The target is a 4,5-dioxygenase from Betaproteobacteria.

Target sequence: MPLIYHAHVYFLPEQISTAETLHGVLSKTLPASCWMGDLIHREVGPHTQPMFEINFDENLLIEVRALLEAQRGGLSVLIHPELTDDVEAHTDSASWLGEELALKIYTLSRGE

Starting nanobody sequence: QVQLQESGGGLVQAGGSLRLSCAASGRSFSDYAMGWYRQAPGKEREFVATITRSGLPRYADSVKGRFTISRDNAKNTVYLQMNSLKPEDTAVYYCAASVPGSAIGRRPADAMDYWGQGTQVTVSS

Structure prediction before any mutation:
């Protein structure tokens, strides 16, 4: 089975219009096999800002990263694999576009 | 929203097996992370297992190797296969759902958005 990646696009309350515009653009430009969630207007899990999430196969990583780099504007993006060890996924295996944000690592598990 | 209904609970002797099912109705089951939690009398509801929308499972240490969570998005159903049951597994088992961005591994039940009514599992010695 292919490895699944997550991209989290963060926004502050004052950036909601920017996030909505990007979400709309991505709905038309992302490869059809990508899944994209709605804007979440609260902090969930390890995330310290509101965000929306994109799930995609590892074989799309280069294309999705390039689209996000081109279109994110000033919004921060976390890209990480979906791993049993969530701490590794969000730390050593993660990458950032734009400003790196703090994460609530204590909410994550290493699984087994 | 989504409505969750558990089934498959019952009385079983230690060492036995049960399979719990959680049927979801409403919209967009495949968009949710799903989980199983349990509550024994006098205790807080505790994490048992979760599964991401893509199918990656996570387990509490106390059930790892004995329980298996799975999902069937075509049937809008999540399962918990419970093997090698112990009296300590006696509890009401709840199915739960949350948005995918939630980290549900080590967090208490308050990370979940939707809950079923629960099904009793009783393991006799």
């Amino acid at each position: 089975m292919p490895l699944i990646y997550h991209a989290h696009v963060y926004f502050l309350p004052e950036q909601i219009s920017t996030a909505e515009t990007l979400h709309g653009v991505l709905s038309k430009t992302l490869p059809a096999s990508c899944w994209m969630g709605d804007l979440i207007h609260r902090e969930v899990g390890p995330h310290t800002q509101p965000m929306f999430e994109i799930n995609f196969d590892e074989n799309l990583l280069i294309e999705v990263r390039a689209l996000l780099e081109a279109q994110r504007g000033g919004l921060s993006v976390l890209i990480h694999p979906e791993l049993t060890d969530d701490v590794e996924a969000h730390t050593d295996s993660a990458s950032w576009l734009g400003e790196e944000l703090a994460l609530k690592i204590y909410t994550l598990s290493r699984g087994e | 929203q989504v409505q969750l209904q558990e089934s498959g609970g019952g009385l079983v002797q230690a060492g036995g097996s049960l399979r719990l099912s959680c049927a979801a109705s409403g919209r967009s089951f495949s968009d949710y992370a799903m989980g199983w939690y349990r509550q024994a009398p006098g205790k807080e509801r505790e994490f048992v297992a979760t599964i991401t929308r893509s199918g990656l499972p996570r387990y509490a240490d106390s059930v790892k190797g004995r329980f298996t969570i799975s999902r069937d998005n075509a049937k809008n159903t999540v399962y918990l296969q419970m093997n090698s049951l112990k009296p300590e597994d006696t509890a009401v088992y709840y199915c739960a759902a949350s948005v995918p961005g939630s980290a549900i591994g080590r967090r208490p039940a308050d990370a979940m958005d939707y809950w079923g009514q629960g099904t009793q599992v009783t393991v006799s010695s």

All structures and binding outcomes here are computed predictions, not experimental measurements.

## R53V, S54K, R106H and R107T

The first mutant combines R53V and S54K in CDR2 with R106H and R107T in CDR3, and computed binding drops sharply. In the starting binder, Arg53 lies against target Trp35 and hydrogen-bonds to Asn55, while Ser54 touches target Ile4 and bonds to Glu82. The two CDR3 arginines only graze the target, so the CDR2 changes are the likelier cause, although the mutant cannot be reliably placed.

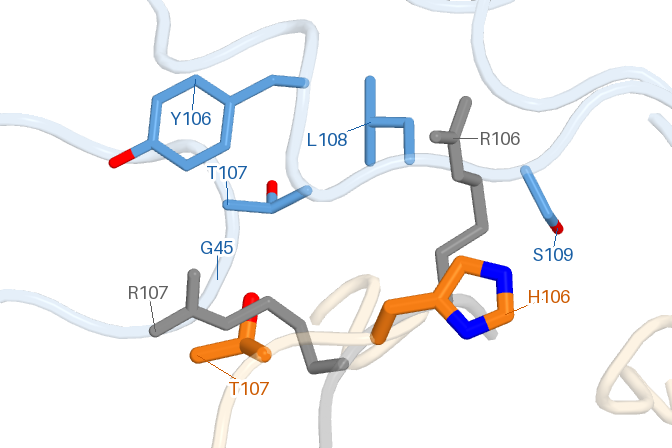
R106H and R107T near target Tyr106 to Ser109, with old side chains in gray, new ones in orange and target residues in blue. Throughout, dashed lines are the polar contacts of just the one model drawn; the text goes by what most predictions agree on, which may be fewer bonds.

## R53F and A103G

Pairing R53F with A103G in CDR3 also ranks far below the start. No dependable complex emerges. Phenylalanine cannot reproduce arginine's hydrogen bond to target Asn55, and glycine lacks the methyl group that rested on target Pro46; either could matter.

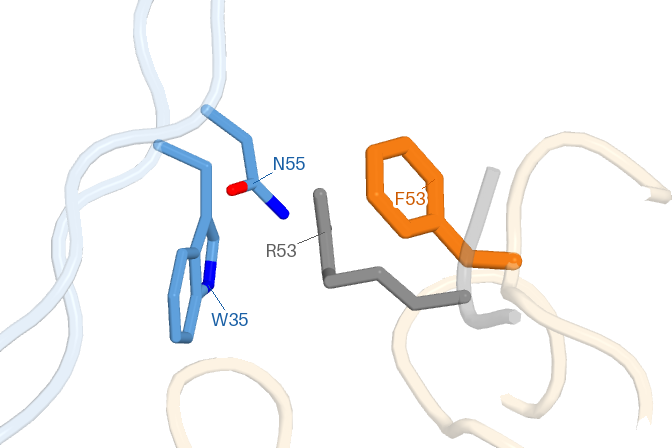
R53F beside target Trp35 and Asn55.

## D113E

D113E, in CDR3, gives a predicted gain, and this mutant becomes the incumbent, the design on which further substitutions are made. Glutamate keeps the salt bridge to target Arg42 with one more methylene of reach. That may let the loop settle differently, since binder Val99 now meets target Val44 and the backbone of binder Ser102 bonds to target Glu53.

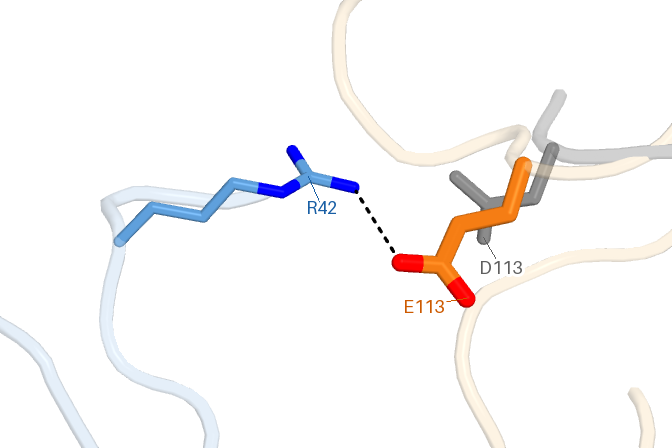
D113E beside target Arg42.

## P100L

With P100L in CDR3, computed binding goes down. Proline rested on target Trp35, whereas leucine lies against Val44 and Met51. The neighbouring binder residues seem to pay for this move: Val99 loses target Val44, Arg106 loses target Ser109, and the backbone bond to target Glu53 passes from Ser102 to Gly101.

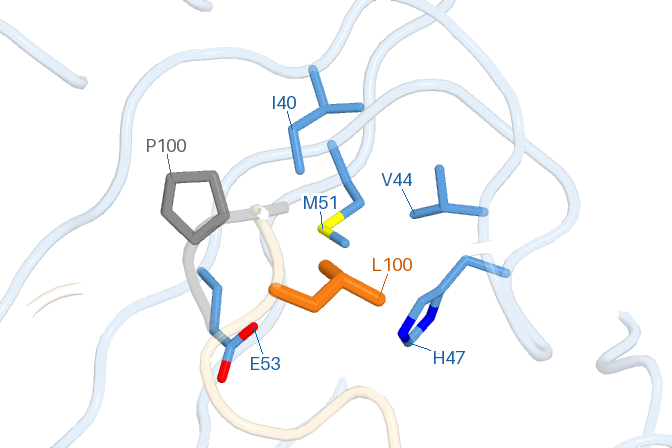
P100L near target Val44 and Met51, with the old binder superposed on the new pose.

## P100L and M112V

P100L together with M112V, also in CDR3, ranks about level with the incumbent and is not kept. Leucine now contacts target Val44 and His47, and binder Arg107 reaches target Thr107. Neither methionine nor valine at binder position 112 holds a target contact, so M112V presumably offsets the cost of leucine indirectly, through loop shape.

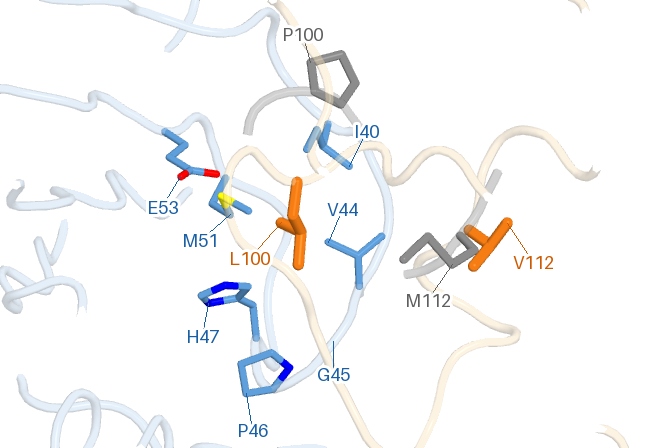
P100L and M112V near target Val44 and His47, with the old binder superposed on the new pose.

## I104S and E113D

The CDR3 pair I104S and E113D brings a large predicted loss. Binder Asp113 still pairs with target Arg42, but the nanobody shifts, and Ser104 only brushes target Asp86 and nearby residues. The Val99 and Ser102 contacts that came with Glu113 disappear, as does a backbone bond between binder Arg106 and target Thr107.

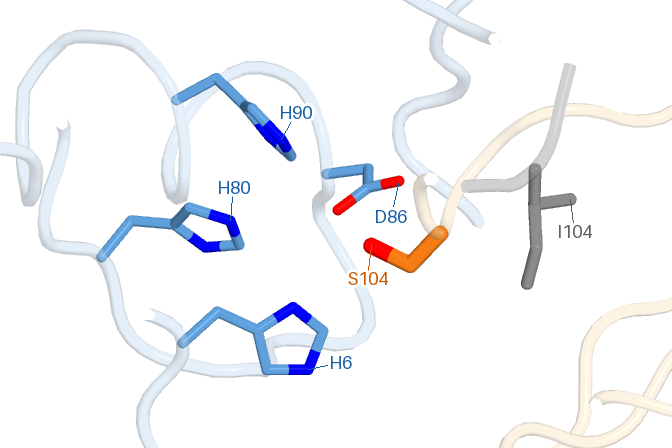
I104S among target His6, His80, Asp86 and His90.

## T52A, R53K, L56D and R58T

Four CDR2 substitutions, T52A, R53K, L56D and R58T, rank far lower and leave the binding mode uncertain. They remove the hydroxyl bonded to target Glu82 and the arginines that engaged target Asn55 and Asp86. They also put a carboxylate where leucine lay against Glu82, which would be expected to repel it.

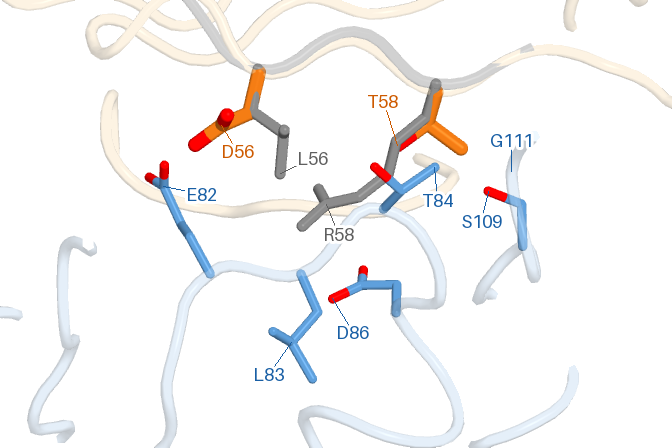
R58T and L56D near target Glu82 and Asp86, with the mutant superposed on the earlier pose.

## F29I, T52S, P100L and I104S

Computed binding goes up with F29I, T52S, P100L and I104S, and all four are carried forward. Binder Ser104 hydrogen-bonds to target Asp86, where isoleucine only skimmed Leu108. Binder Leu100 sits against target Val44 and His47, Ser52 preserves the bond to target Glu82, and Ile29 in CDR1 makes no lasting contact.

No single substitution can take the credit. Both P100L and I104S appeared in lower-ranked mutants, which suggests that their value depends on the residues around them.

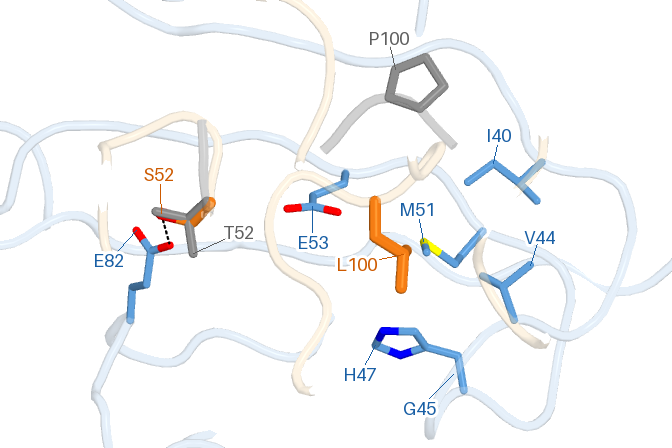
P100L and T52S with target Val44, His47 and Glu82, with the old binder superposed on the new pose.

## V99T and S104I

The mutant carrying V99T and S104I ranks lower. Isoleucine cannot hydrogen-bond to target Asp86 and finds no steady partner, while the more polar threonine loosens the contact valine made with target Ile40. Each substitution plausibly mismatches the polarity of its site.

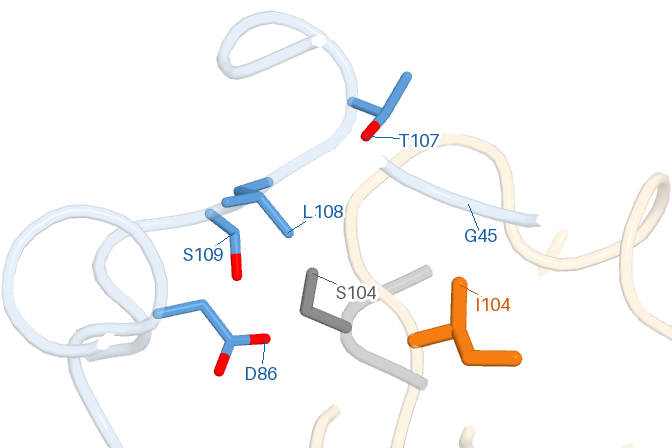
S104I near target Asp86 and Leu108.

## R53Y

R53Y alone causes a large predicted loss. Tyrosine still lies against target Trp35 and touches Asn55, but the hydrogen bond to Asn55 is gone. Binder Asp31, Ser52 and Ser54 also lose contacts with target Trp35, Glu82 and Ile4, respectively, and new bonds from CDR3 do not compensate. Arginine's flexible stem and hydrogen-bonding tip appear to fit here without disturbing its neighbours.

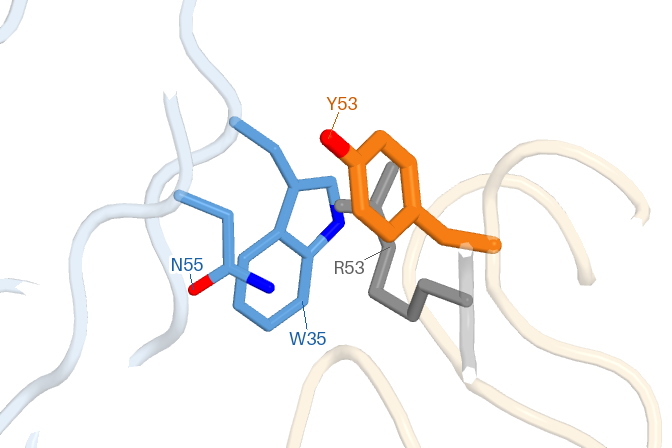
R53Y beside target Trp35 and Asn55.

## V99L and G101E

V99L with G101E sends computed binding far down, and no trustworthy placement results. In the incumbent, Val99 touches target Ile40 and the Gly101 backbone bonds to target Glu53. A glutamate at such close range probably adds both crowding and charge repulsion, though the larger leucine may contribute.

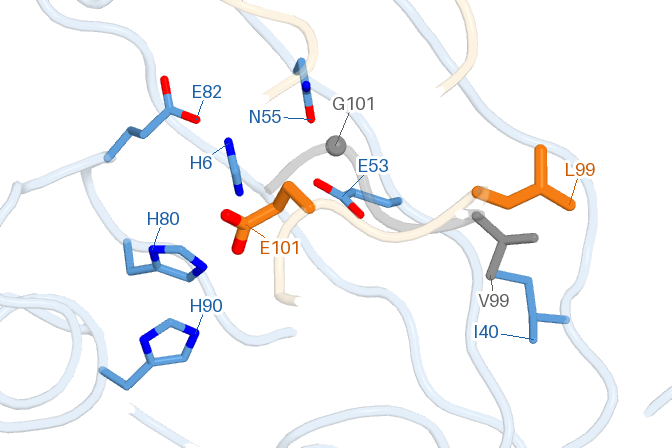
G101E and V99L near target Ile40 and Glu53.

## D31F, S54D, L56W and D110E

Together, D31F, S54D, L56W and D110E rank far below the incumbent. In CDR1, Phe31 spreads over target Trp35, Gly37 and Asp38, and in CDR3, Glu110 retains a backbone bond to target Arg42. CDR2, however, comes loose: positions 52, 54 and 56 all lose target Glu82, and Arg53 loses its bond to target Asn55. Repulsion between the new Asp54 and Glu82 is one likely reason.

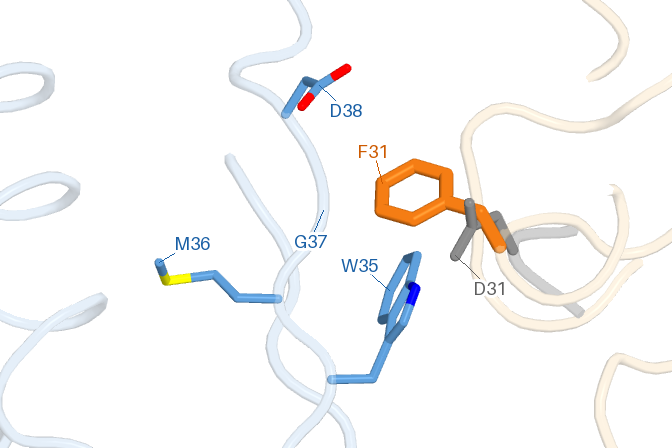
D31F beside target Trp35, Met36, Gly37 and Asp38.

## D31L and L100V

D31L plus L100V yields a predicted loss. Leucine lacks the carboxylate that accepted a hydrogen bond from target Trp35. The shorter valine makes only glancing contacts where binder Leu100 rested on target Val44 and His47. This mutant does not separate the two effects.

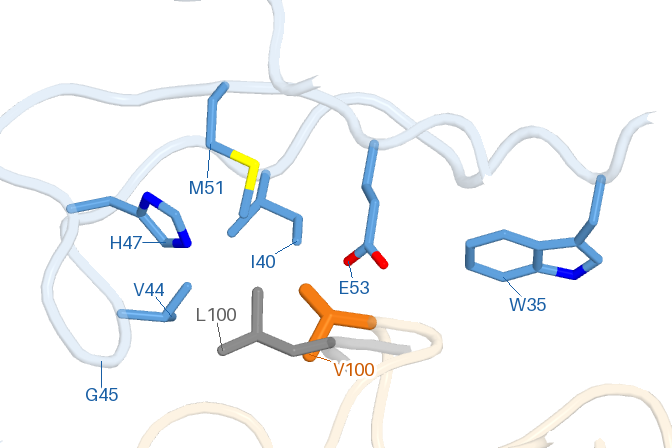
L100V near target Ile40, Val44 and His47.

## R53Y and S104F

When R53Y is joined by S104F, computed binding falls steeply. Tyrosine again fails to hydrogen-bond to target Asn55, and phenylalanine trades the bond to target Asp86 for contact with Glu82. R53Y was very costly alone, so the share due to S104F is unclear.

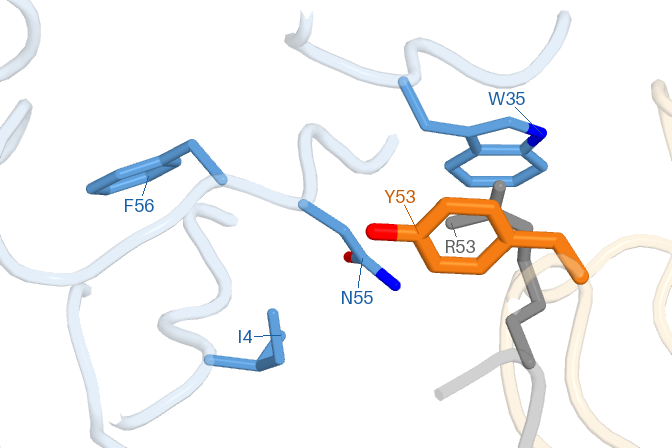
R53Y among target Ile4, Trp35, Asn55 and Phe56.

## D31K, G101D, S102K and D110Q

The set D31K, G101D, S102K and D110Q ranks far lower, with no reliable structure to inspect. Once more an acid replaces the glycine next to target Glu53, and Lys31 cannot accept the hydrogen bond from target Trp35. Both are reasonable suspects, but neither is tested alone.

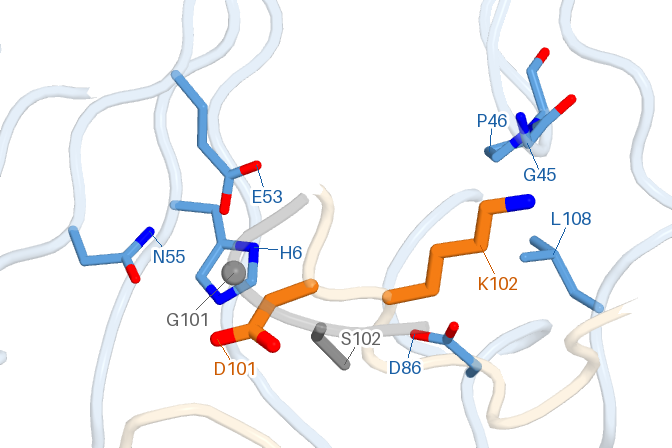
G101D and S102K near target His6 and Glu53, with the mutant superposed on the earlier pose.

## R53L, S54F, S104N and A111V

Computed binding goes down with R53L, S54F, S104N and A111V. Binder Leu53 stays on target Trp35, Phe54 covers target Ile4, Trp35 and Asn55, and Asn104 touches target Asp86; Val111 remains peripheral. The replaced residues' hydrogen bonds to Asn55, Glu82 and Asp86 are all lost, and added nonpolar contact apparently does not repay them in full.

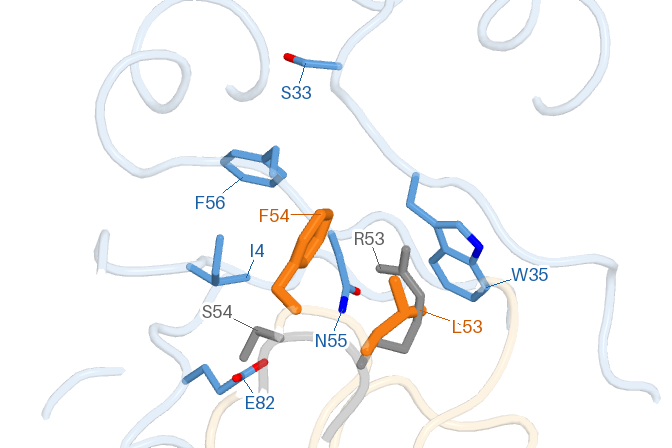
S54F and R53L near target Ile4, Trp35, Asn55 and Glu82.

## L56K and S104Y

L56K and S104Y produce a large predicted loss. Lysine bonds to the backbone of target Leu83 while binder Arg58 loses that bond, and tyrosine lies against target Asp86, His90 and Leu108 without serine's hydrogen bond. Covering Asp86 with a bulky ring may be unfavorable, but the contacts do not fully explain so large a fall.

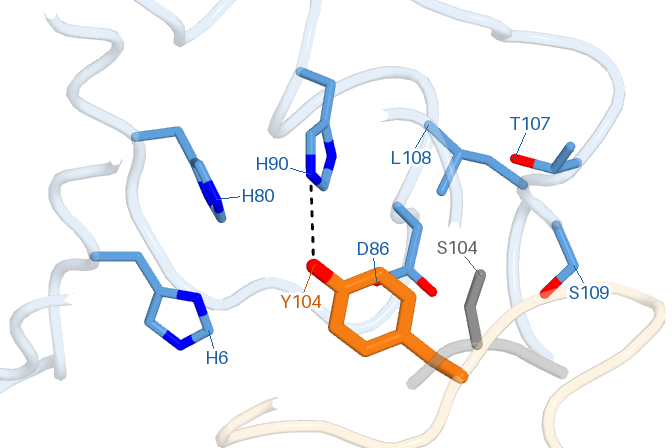
S104Y near target Asp86, His90 and Leu108.

## R106I and E113D

The R106I and E113D mutant ranks higher and becomes the incumbent. Binder Arg106 lay against target Thr107 and Leu108, whereas isoleucine merely grazes Val44; Asp113 keeps the salt bridge to target Arg42. The predicted gain may be indirect, as binder Ser102 now meets target His6 and bonds to Glu53 through both backbone and side chain. Aspartate ranked below glutamate earlier, so E113D need not be the helpful half.

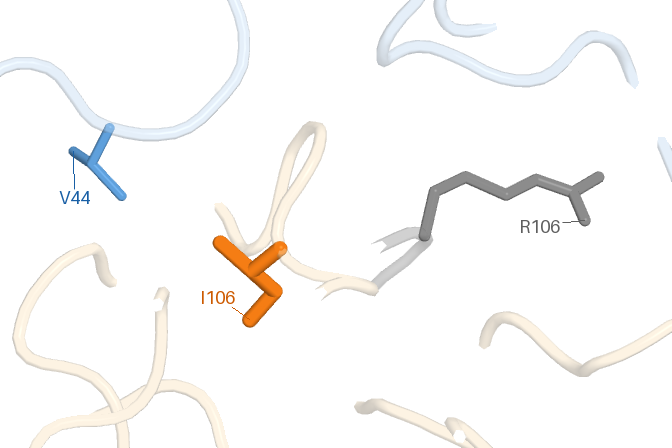
R106I near target Val44, with the old binder superposed on the new pose.

## L100V

L100V alone leaves computed binding essentially unchanged, and leucine is retained. Valine keeps only target Val44, whereas leucine also reached Ile40, His47 and Glu53. Those additional contacts seem dispensable here. This hints that D31L drove the earlier loss with L100V, although the background differed.

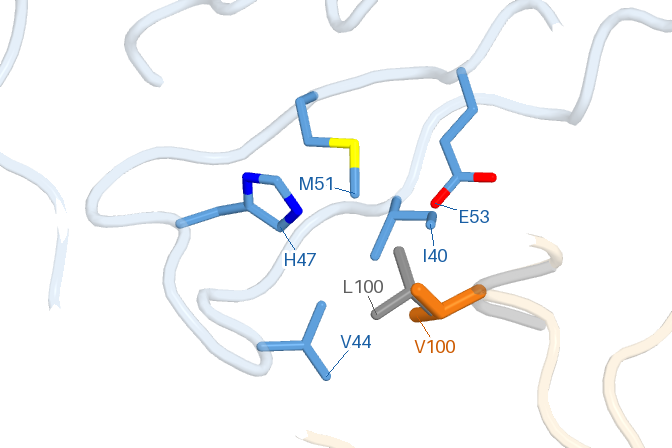
L100V among target Ile40, Val44, His47, Met51 and Glu53.

## What the predictions favor

The best design in the series carries F29I, T52S, P100L, I104S and R106I, with position 113 back at aspartate. It ranks far above the start, and its interface is modelled with confidence.

Final sequence: QVQLQESGGGLVQAGGSLRLSCAASGRSISDYAMGWYRQAPGKEREFVATISRSGLPRYADSVKGRFTISRDNAKNTVYLQMNSLKPEDTAVYYCAASVLGSASGIRPADAMDYWGQGTQVTVSS

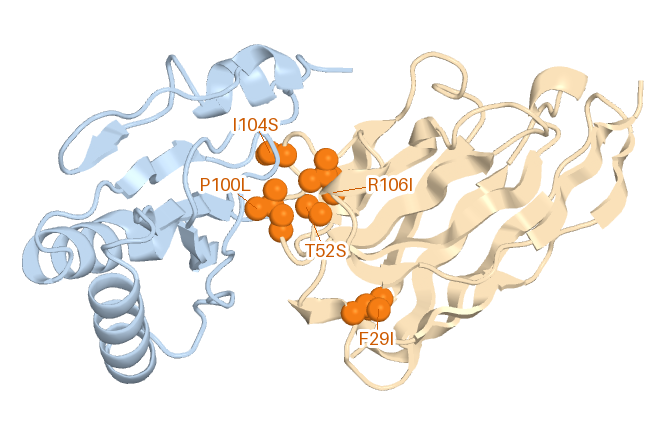
The final complex, with the target in pale blue, the binder in pale orange and side chains that differ from the start as orange spheres.

The predictions favor a binder that offers hydrogen-bond donors to the target's Glu53, Glu82 and Asp86. In CDR2, this means small hydroxyl residues at 52 and 54 facing Glu82, with Leu56 alongside, and Arg58 pairing with Asp86. Binder Arg53 spans target Trp35 and Asn55, and every mutant that replaces it ranks lower. Asp31 in CDR1 adds a hydrogen bond to the same tryptophan.

In CDR3, the favored pattern is aliphatic residues at 99 and 100 against target Ile40 and Val44, Gly101 and Ser102 close to target Glu53, and an acid at 113 for target Arg42. Serine suits position 104 when the loop lets it bond to Asp86.

The predictions disfavor mutants with acids at binder positions 54, 56 or 101, beside the target's own carboxylates, and with aromatic rings in place of the hydrogen-bonding residues at 53 or 104. Of these warnings, only the one at 53 rests on a single substitution; the others are inferred from combinations.